A helical surface that mixes charge with grease poses an awkward problem: a binder has to cover the nonpolar side chains without stranding the acids and bases beside them. The target here, a DUF5133 domain-containing protein from Actinomycetes, presents such a surface, and the binder is a nanobody.

Target sequence: MTSVVLLPAKAVVSRQLDEYRAWERLLVADPADRVVRTHFENTAYTLCVLMGECTARAAAEAAERYLRPRTTRRPRPAPSRSRPAPDPRGR

Starting nanobody: QVQLVESGGGLVQAGGSLRLSCAASGSTSGIAIMGWYRQAPGKQRELVAAISSSGSIYYADSVKGRFTLSRDNAKNTVYLQMNSLKPEDTAVYYCNVQKKRSYWGQGTQVTVSS

Backbone model:
């Protein structure tokens, strides 16, 4: 049997991170806008699921690391966590 | 750098229609959100309509059913079709593009008279 670890495409991660950051900026500019908040929270949830993180902040950081060019040859530690439920508040 | 060219504003009677256009040019790859904000005199700016790179479209409650946002990806242009206009829609309408930073148009005046 062959075990395959499926990593998300970098284009998908990049697009999702960019959208998350864009809604974040719009929400900061108008924190009372319920519809902006809803789109921010949905985008944050999707990013959490995509990156396997519990909070939007951790998911965004993981996405940034995932997208960095490989200019350093330091091996990445193997992931050991299960896929947790996303944080719906998108932090 | 992204440059935004807005057009389509003007004076219209209540019940009328206008179509706004915002064409983005320059470094247009990686645009995450394109849309429209408006600001009436003495009021805070508010999001009117936006479309994300994922295809989600968002409208303010005050314009749902009357305004339609569409995007022409080949031209990097968004259109705001504004129908059944009311005097309370009178504002300066600003195109907004979110990429790695926020880009704003210069604004186009929409005036709806009774």
């Amino acid at each position: 049997m062959t075990s395959v670890v499926l990593l998300p495409a970098k284009a998908v991660v990049s697009r999702q991170l960019d959208e998350y950051r864009a809604w974040e900026r719009l929400l900061v500019a108008d924190p009372a806008d319920r519809v902006v908040r809803t789109h921010f929270e949905n985008t944050a949830y999707t990013l959490c699921v995509l990156m396997g993180e519990c909070t939007a902040r951790a998911a965004a950081e993981a996405a940034e690391r995932y997208l960095r060019p490989r200019t350093t040859r330091r091996p990445r530690p193997a992931p050991s966590r299960s896929r947790p439920a996303p944080d719906p508040r998108g932090r | 750098q992204v440059q935004l060219v807005e057009s389509g504003g003007g004076l219209v009677q209540a019940g009328g229609s206008l179509r706004l256009s915002c064409a983005a040019s320059g470094s247009t790859s990686g645009i995450a959100i394109m849309g429209w904000y408006r600001q009436a005199p003495g009021k805070q700016r508010e999001l009117v309509a936006a479309i994300s790179s994922s295809g989600s479209i968002y409208y303010a409650d005050s314009v749902k059913g009357r305004f339609t946002l569409s995007r022409d990806n080949a031209k990097n242009t968004v259109y705001l079709q504004m129908n059944s206009l009311k005097p309370e829609d009178t504002a300066v309408y600003y195109c907004n593009v979110q990429k790695k930073r926020s880009y704003w148009g210069q604004g186009t005046q929409v005036t709806v008279s009774s």

Every structure and outcome below is a computed prediction that no experiment has tested. Residues are numbered sequentially along each chain, without an antibody numbering scheme.

At the start, the binder's CDR1 rests Ala32 against target Asp18 and Glu19, and Ile33 against Ala22 and Trp23. In CDR2, Tyr58 hydrogen-bonds to target Asp33 and lies against Val35 and His39. In CDR3, Gln98 and the backbone of Lys99 hydrogen-bond to target Arg25. Each design alters the parent sequence, meaning the best so far, and is compared with it. Replacements are always in the binder.

What happens on changing Ser56 to Asn in CDR2? The design is expected to bind about as well as the parent sequence, which stays. Serine only grazes target His39 and asparagine finds no lasting partner, so little seems to be at stake.

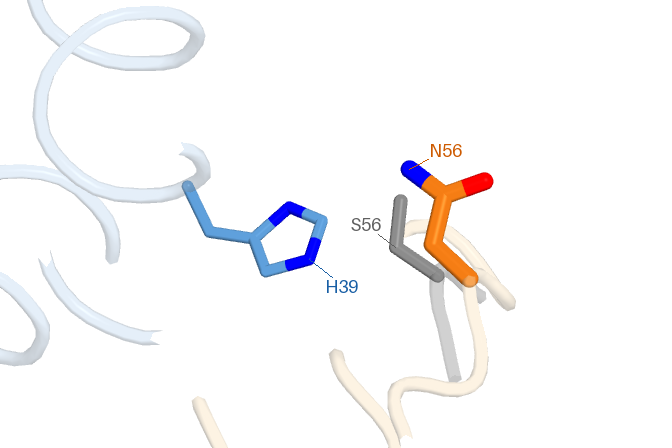
Ser56 to Asn near target His39, with the old side chain gray, the new one orange and target residues blue. Here and below, any dashes link polar atoms that lie close in one sampled model; a bond that most other predictions lack is treated as absent in the text.

How about Ser52 to Lys and Ser53 to Arg in CDR2, with Lys100 to Tyr in CDR3? This is expected to be a far weaker binder. The serines skirted target Glu19, and Lys100 skirted Arg25. Positive charges near a glutamate look attractive, but the variant cannot be placed reliably on the target, and no single replacement can be blamed.

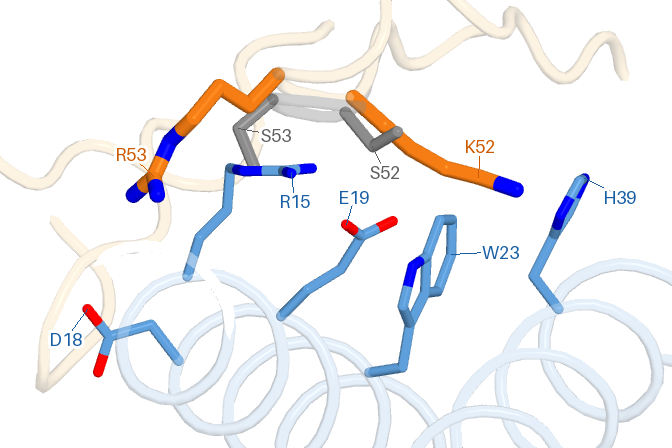
Ser52 to Lys and Ser53 to Arg, overlaid on the parent pose near target Arg15, Glu19 and Trp23.

What do Ser54 to Lys in CDR2 and Gln98 to Met in CDR3 do together? A much weaker binder is expected, with no dependable binding position. Gln98 lay against target Ala22 and Leu26 while hydrogen-bonding to Arg25. Methionine is a poor substitute for that polar tip, though the lysine near target Arg15 and Glu19 may also be responsible.

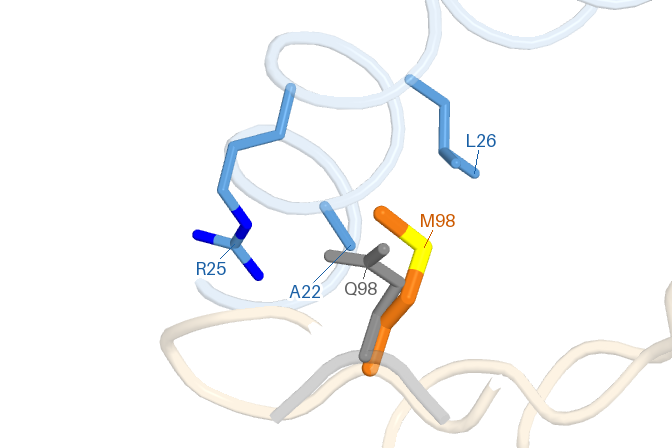
Gln98 to Met, overlaid on the parent pose beside target Ala22, Arg25 and Leu26.

And Ser53 to Asn, with Ser102 to Asn in CDR3? Again the design is expected to be a far weaker binder, and its placement is uncertain. Ser53 only brushed target Arg15 and Glu19, and Ser102 only Arg25, so the contacts do not explain the loss.

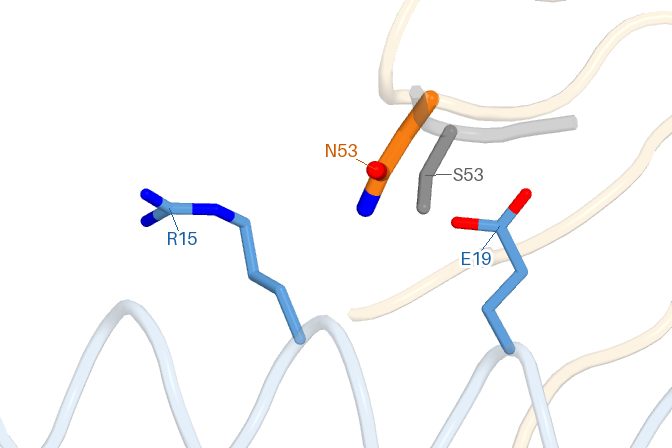
Ser53 to Asn near target Arg15 and Glu19.

What comes of Ile33 to Leu in CDR1 with Ser53 to Gly? This one is expected to be a stronger binder and becomes the parent sequence. Leucine covers the same target Ala22 and Trp23, while glycine makes no steady contact. In the binder's framework, Arg45 gains a salt bridge to target Asp30, and Leu47 reaches Trp23 and bonds to Asp33 through its backbone. Binder Tyr58 lets go of Asp33 and Val35. The gain may come from this reseating, which either replacement could cause.

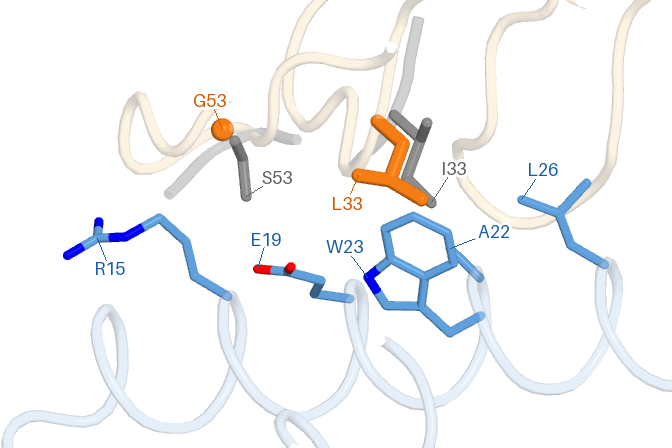
Ile33 to Leu and Ser53 to Gly, with target Arg15, Glu19, Ala22, Trp23 and Leu26.

How does the binder take Ser54 to Asn, Tyr58 to Leu and, in CDR3, Arg101 to Glu? It is expected to be much weaker. Tyr58 had been hydrogen-bonding to target Glu19 and lying against Trp23 and His39. Leucine meets Trp23, Val35 and Val36 but has no hydroxyl to offer, and the salt bridge from binder Arg45 also goes. Those losses are plausible causes, though the two peripheral replacements cannot be cleared.

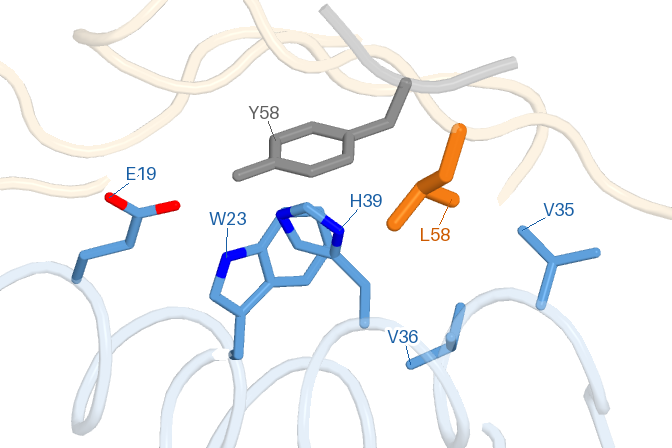
Tyr58 to Leu among target Glu19, Trp23, Val35, Val36 and His39.

What of Ser54 to Arg and Tyr59 to Leu in CDR2, plus Arg101 to Phe? The expectation is a far weaker binder, with no settled arrangement on the target. The old residues only skimmed target Glu19, Val35 and Arg25, respectively, so their contacts leave the cause open.

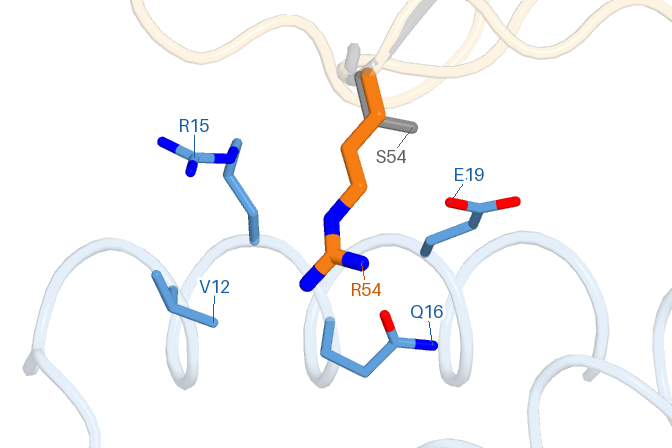
Ser54 to Arg, overlaid on the parent pose near target Arg15, Gln16 and Glu19.

Does Lys99 to Ala in CDR3 make a difference? Expected binding is essentially unchanged, and the parent sequence keeps its lysine. This position hydrogen-bonds to target Arg25 through its backbone, which alanine does equally well.

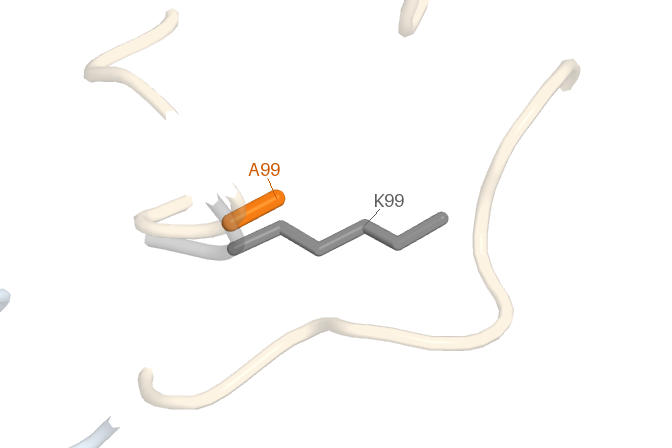
Lys99 to Ala, with no target residue near enough to be drawn.

What follows from Gly30 to Tyr in CDR1, with Ser52 to Asp and Ile57 to His in CDR2? The design is expected to be a stronger binder, and all three are carried forward. Where Gly30 merely grazed target Asp18, tyrosine lies against Arg15 and Glu19 and hydrogen-bonds to the latter. Asp52 presses against target Trp23 and hydrogen-bonds to it, despite the like charge of nearby Glu19. His57 adds a backbone bond to target His39.

The whole binder shifts, bringing its Leu33 and Leu47 onto target Leu26, while its Tyr37 leaves that residue and its Arg45 salt bridge is lost. This design alone cannot divide the credit.

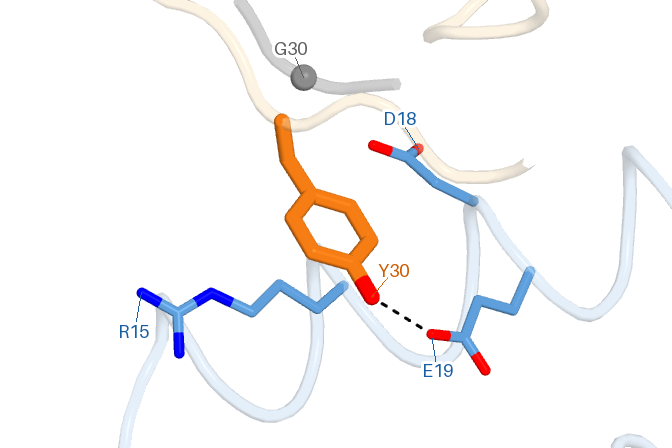
Gly30 to Tyr beside target Arg15, Asp18 and Glu19.

What if position 53 goes back, Gly53 to Ser? A weaker binder is expected. The serine gains a hydrogen bond to target Glu19, but neighboring binder Ser54 loses two, from its side chain and its backbone. Glycine probably lets the loop bend so that Ser54 can reach the acid.

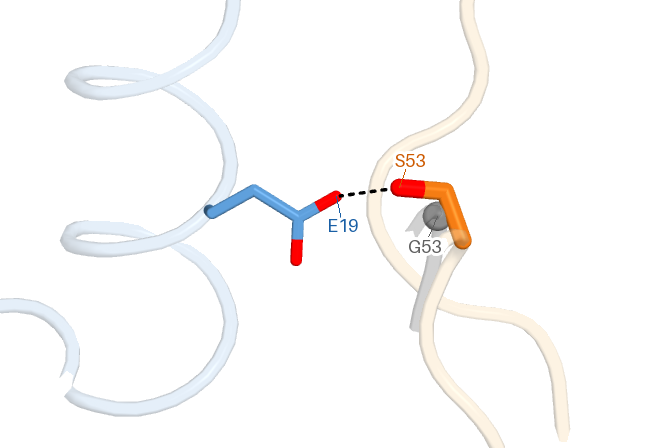
Gly53 to Ser beside target Glu19.

And Gly53 to Leu, with Arg101 to Tyr? This too is expected to be a weaker binder. Both positions stay marginal, near target Glu19 and Arg25, respectively. However, binder Tyr30 loses its hold on Glu19, and Lys100 loses a hydrogen bond to target Ser14. That fits a preference for glycine at 53, although the tyrosine at 101 may contribute.

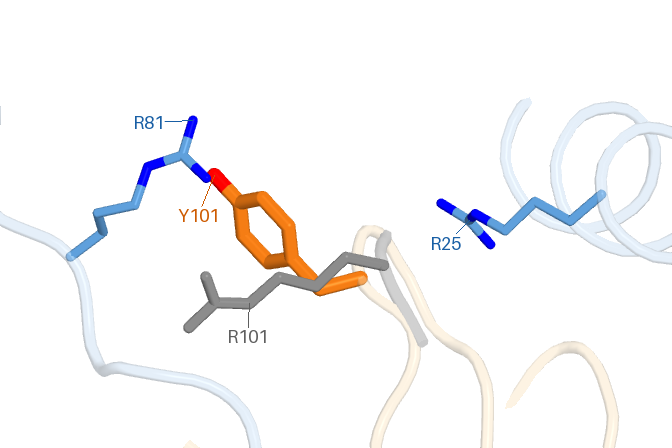
Arg101 to Tyr near target Arg25 and Arg81, with the old binder overlaid on the new pose.

How does Asp52 to Gly fare? It is expected to be a far weaker binder. Glycine removes the like charge next to target Glu19, but also the hydrogen bond and packing with Trp23, and binder Tyr30 no longer lies against Glu19. Engaging the tryptophan, whose ring NH can donate to a carboxylate, seems to outweigh the repulsion.

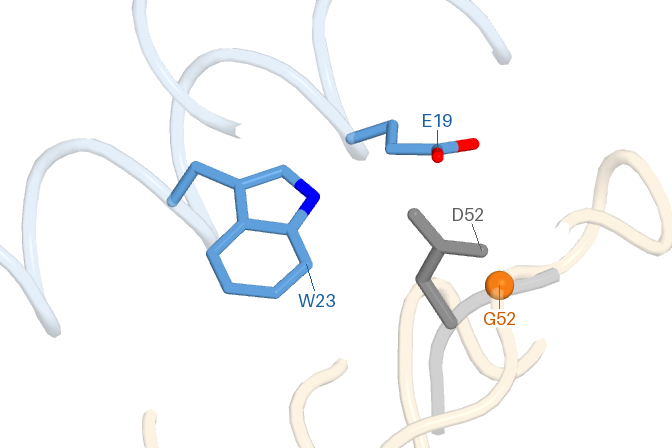
Asp52 to Gly beside target Glu19 and Trp23.

What about three neighbors at once, Asp52 to Trp, Gly53 to Ala and Ser54 to Asp? The result is expected to be a much weaker binder, and it docks in no convincing way. It gives up the carboxylate that bonded to target Trp23 and puts an acid where serine bonded to Glu19. Either could be costly, as could losing the glycine.

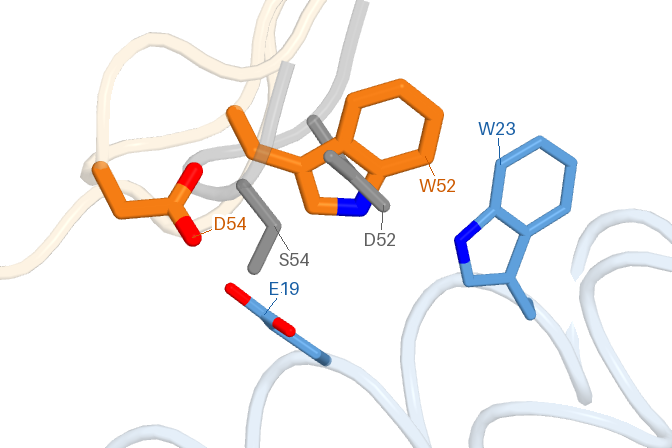
Asp52 to Trp and Ser54 to Asp, with target Glu19 and Trp23.

Where do Leu33 to Asn, Ser54 to Phe and Ser56 to Arg lead? They give what is expected to be a far weaker binder, of uncertain orientation. Leu33 covered target Ala22, Trp23 and Leu26, a greasy patch ill suited to an amide. Phenylalanine lacks the hydroxyl that Ser54 offered Glu19, and arginine is much bulkier than the serine against target His39. Their shares cannot be separated.

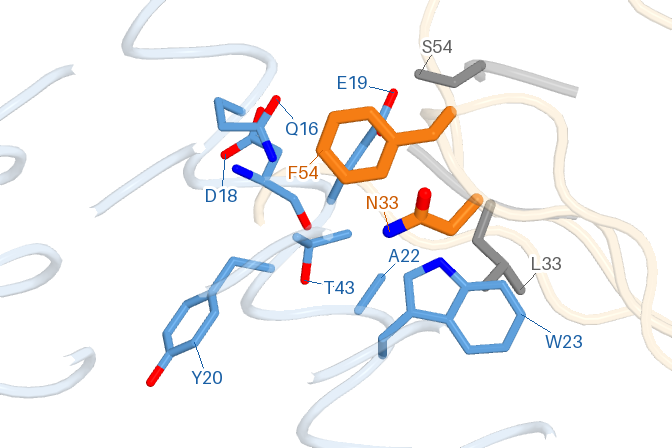
Leu33 to Asn and Ser54 to Phe, overlaid on the parent pose near target Glu19, Ala22 and Trp23.

What is the effect of Tyr30 to Asp, Leu33 to Tyr and Lys99 to Arg? Binding is expected to be far weaker, and no trustworthy complex emerges. Aspartate puts negative charge where tyrosine bonded to target Glu19, and a large ring may crowd the patch that Leu33 fitted. Lys99 had only fleeting contact with target Asp18 and Arg25.

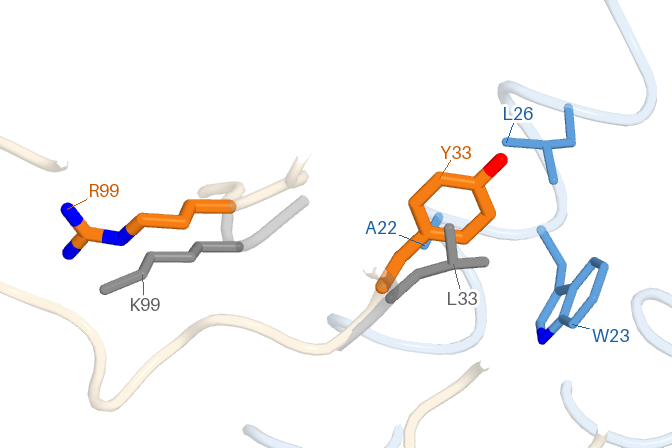
Leu33 to Tyr and Lys99 to Arg, overlaid on the parent pose with target Ala22, Trp23 and Leu26.

What does Lys99 to Ala do in the present parent sequence? This time it is expected to be a stronger binder, and the alanine is kept. Lys99 had slipped out of its backbone hydrogen bond to target Arg25. Alanine restores it, and binder Gln98 regains contact with target Leu26. The same replacement was neutral earlier, probably because that bond was then intact.

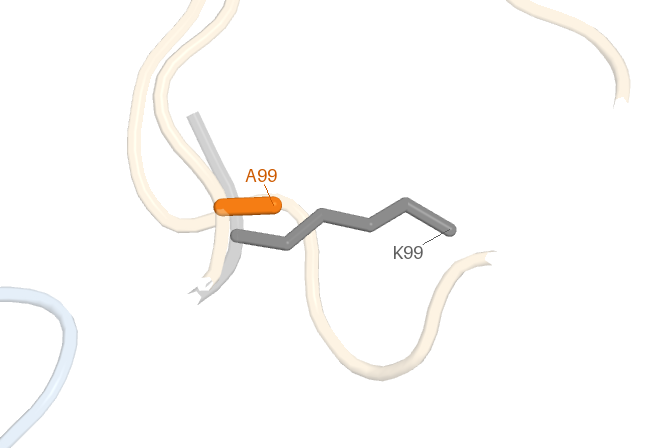
Lys99 to Ala, with no target residue within drawing distance.

How is Ala32 to Glu in CDR1 received? The design is expected to be a much weaker binder and finds no reliable resting place. Alanine sat directly against target Asp18 and Glu19, so a longer, acidic side chain probably brings both crowding and repulsion.

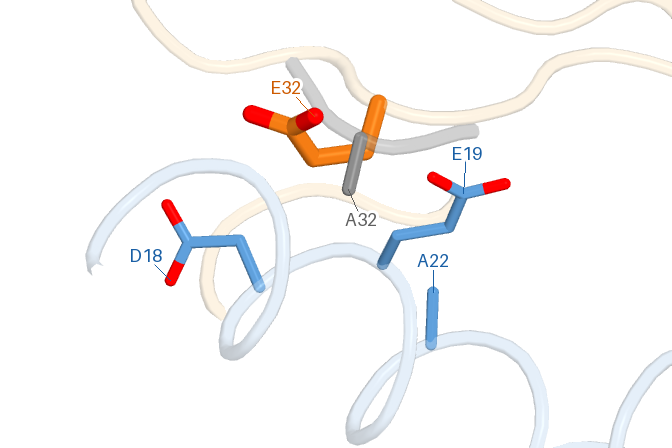
Ala32 to Glu beside target Asp18, Glu19 and Ala22.

What does reversing a charge, Lys100 to Glu, do? A far weaker binder is expected. Lys100 lay along target Asp18, formed a salt bridge with it and bonded to Arg25 through its backbone. Glutamate retains only a glancing contact with Arg25, presumably because Asp18 repels it.

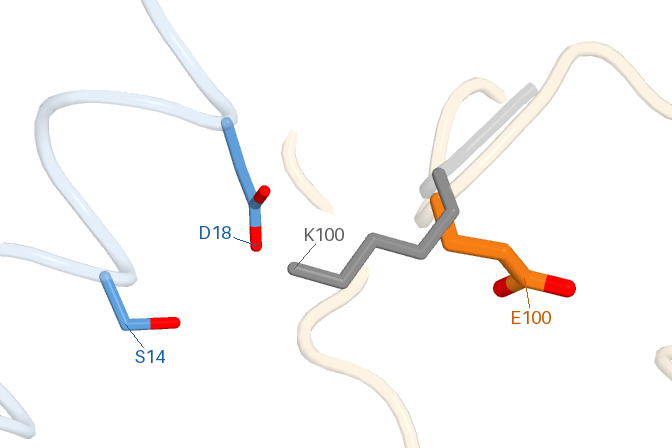
Lys100 to Glu near target Ser14 and Asp18.

And what about Tyr30 to Met? It is expected to be a much weaker binder. Tyrosine lay against target Arg15 and Glu19 and bonded to the glutamate, whereas methionine just brushes Ser14 and Asp18. Binder Ser54 also loses its side-chain bond to Glu19, and Tyr58 leaves target Trp23. The ring and its hydroxyl appear to steady the wider interface.

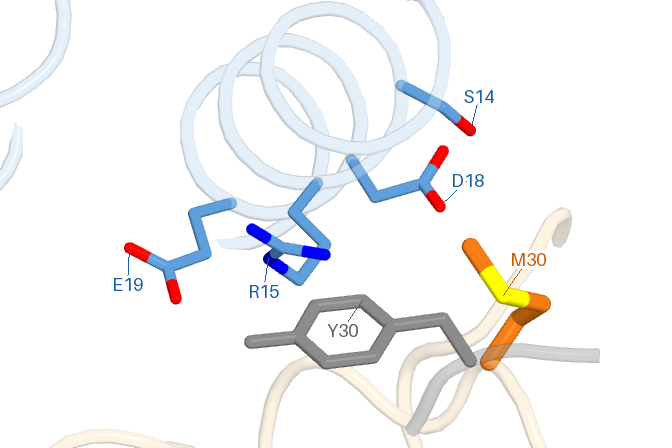
Tyr30 to Met among target Ser14, Arg15, Asp18 and Glu19.

The best design overall carries Tyr30, Leu33, Asp52, Gly53, His57 and Ala99. It is expected to be a far stronger binder than the starting nanobody, and its interface is predicted with confidence.

Final nanobody: QVQLVESGGGLVQAGGSLRLSCAASGSTSYIALMGWYRQAPGKQRELVAAIDGSGSHYYADSVKGRFTLSRDNAKNTVYLQMNSLKPEDTAVYYCNVQAKRSYWGQGTQVTVSS

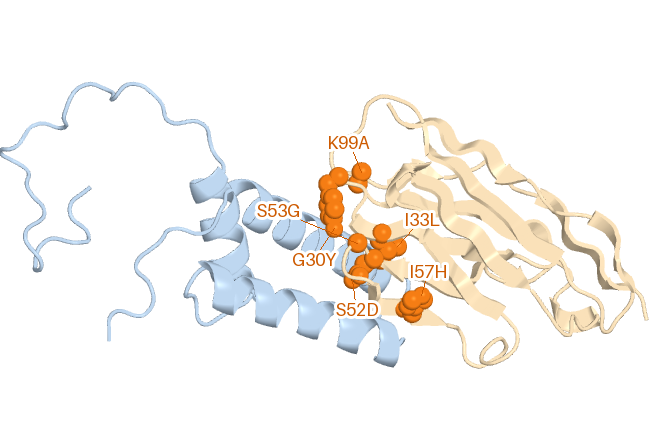
The final complex, with the target pale blue, the binder pale orange and side chains that differ from the start as orange spheres.

The predictions favor a binder that covers the target's Ala22, Trp23 and Leu26 and gives the surrounding charges polar partners. Single replacements support tyrosine at binder position 30 for target Arg15 and Glu19, a small residue at 32, aspartate at 52 for Trp23, glycine at 53, alanine at 99 for a backbone bond to Arg25, and lysine at 100 for Asp18. Contacts and combined replacements suggest, less firmly, leucine at 33 on the nonpolar patch, serine at 54 for Glu19, tyrosine at 58 across Trp23, Asp33, Val35 and Val36, and glutamine at 98 for Arg25.

The predictions disfavor acids at binder positions 32 and 100, where they face the target's acids, and the loss of the side chains at 30 and 52. They also counsel caution with bulk at 53 and 54, where even positive charges near target Glu19 appear only in designs expected to bind far more weakly.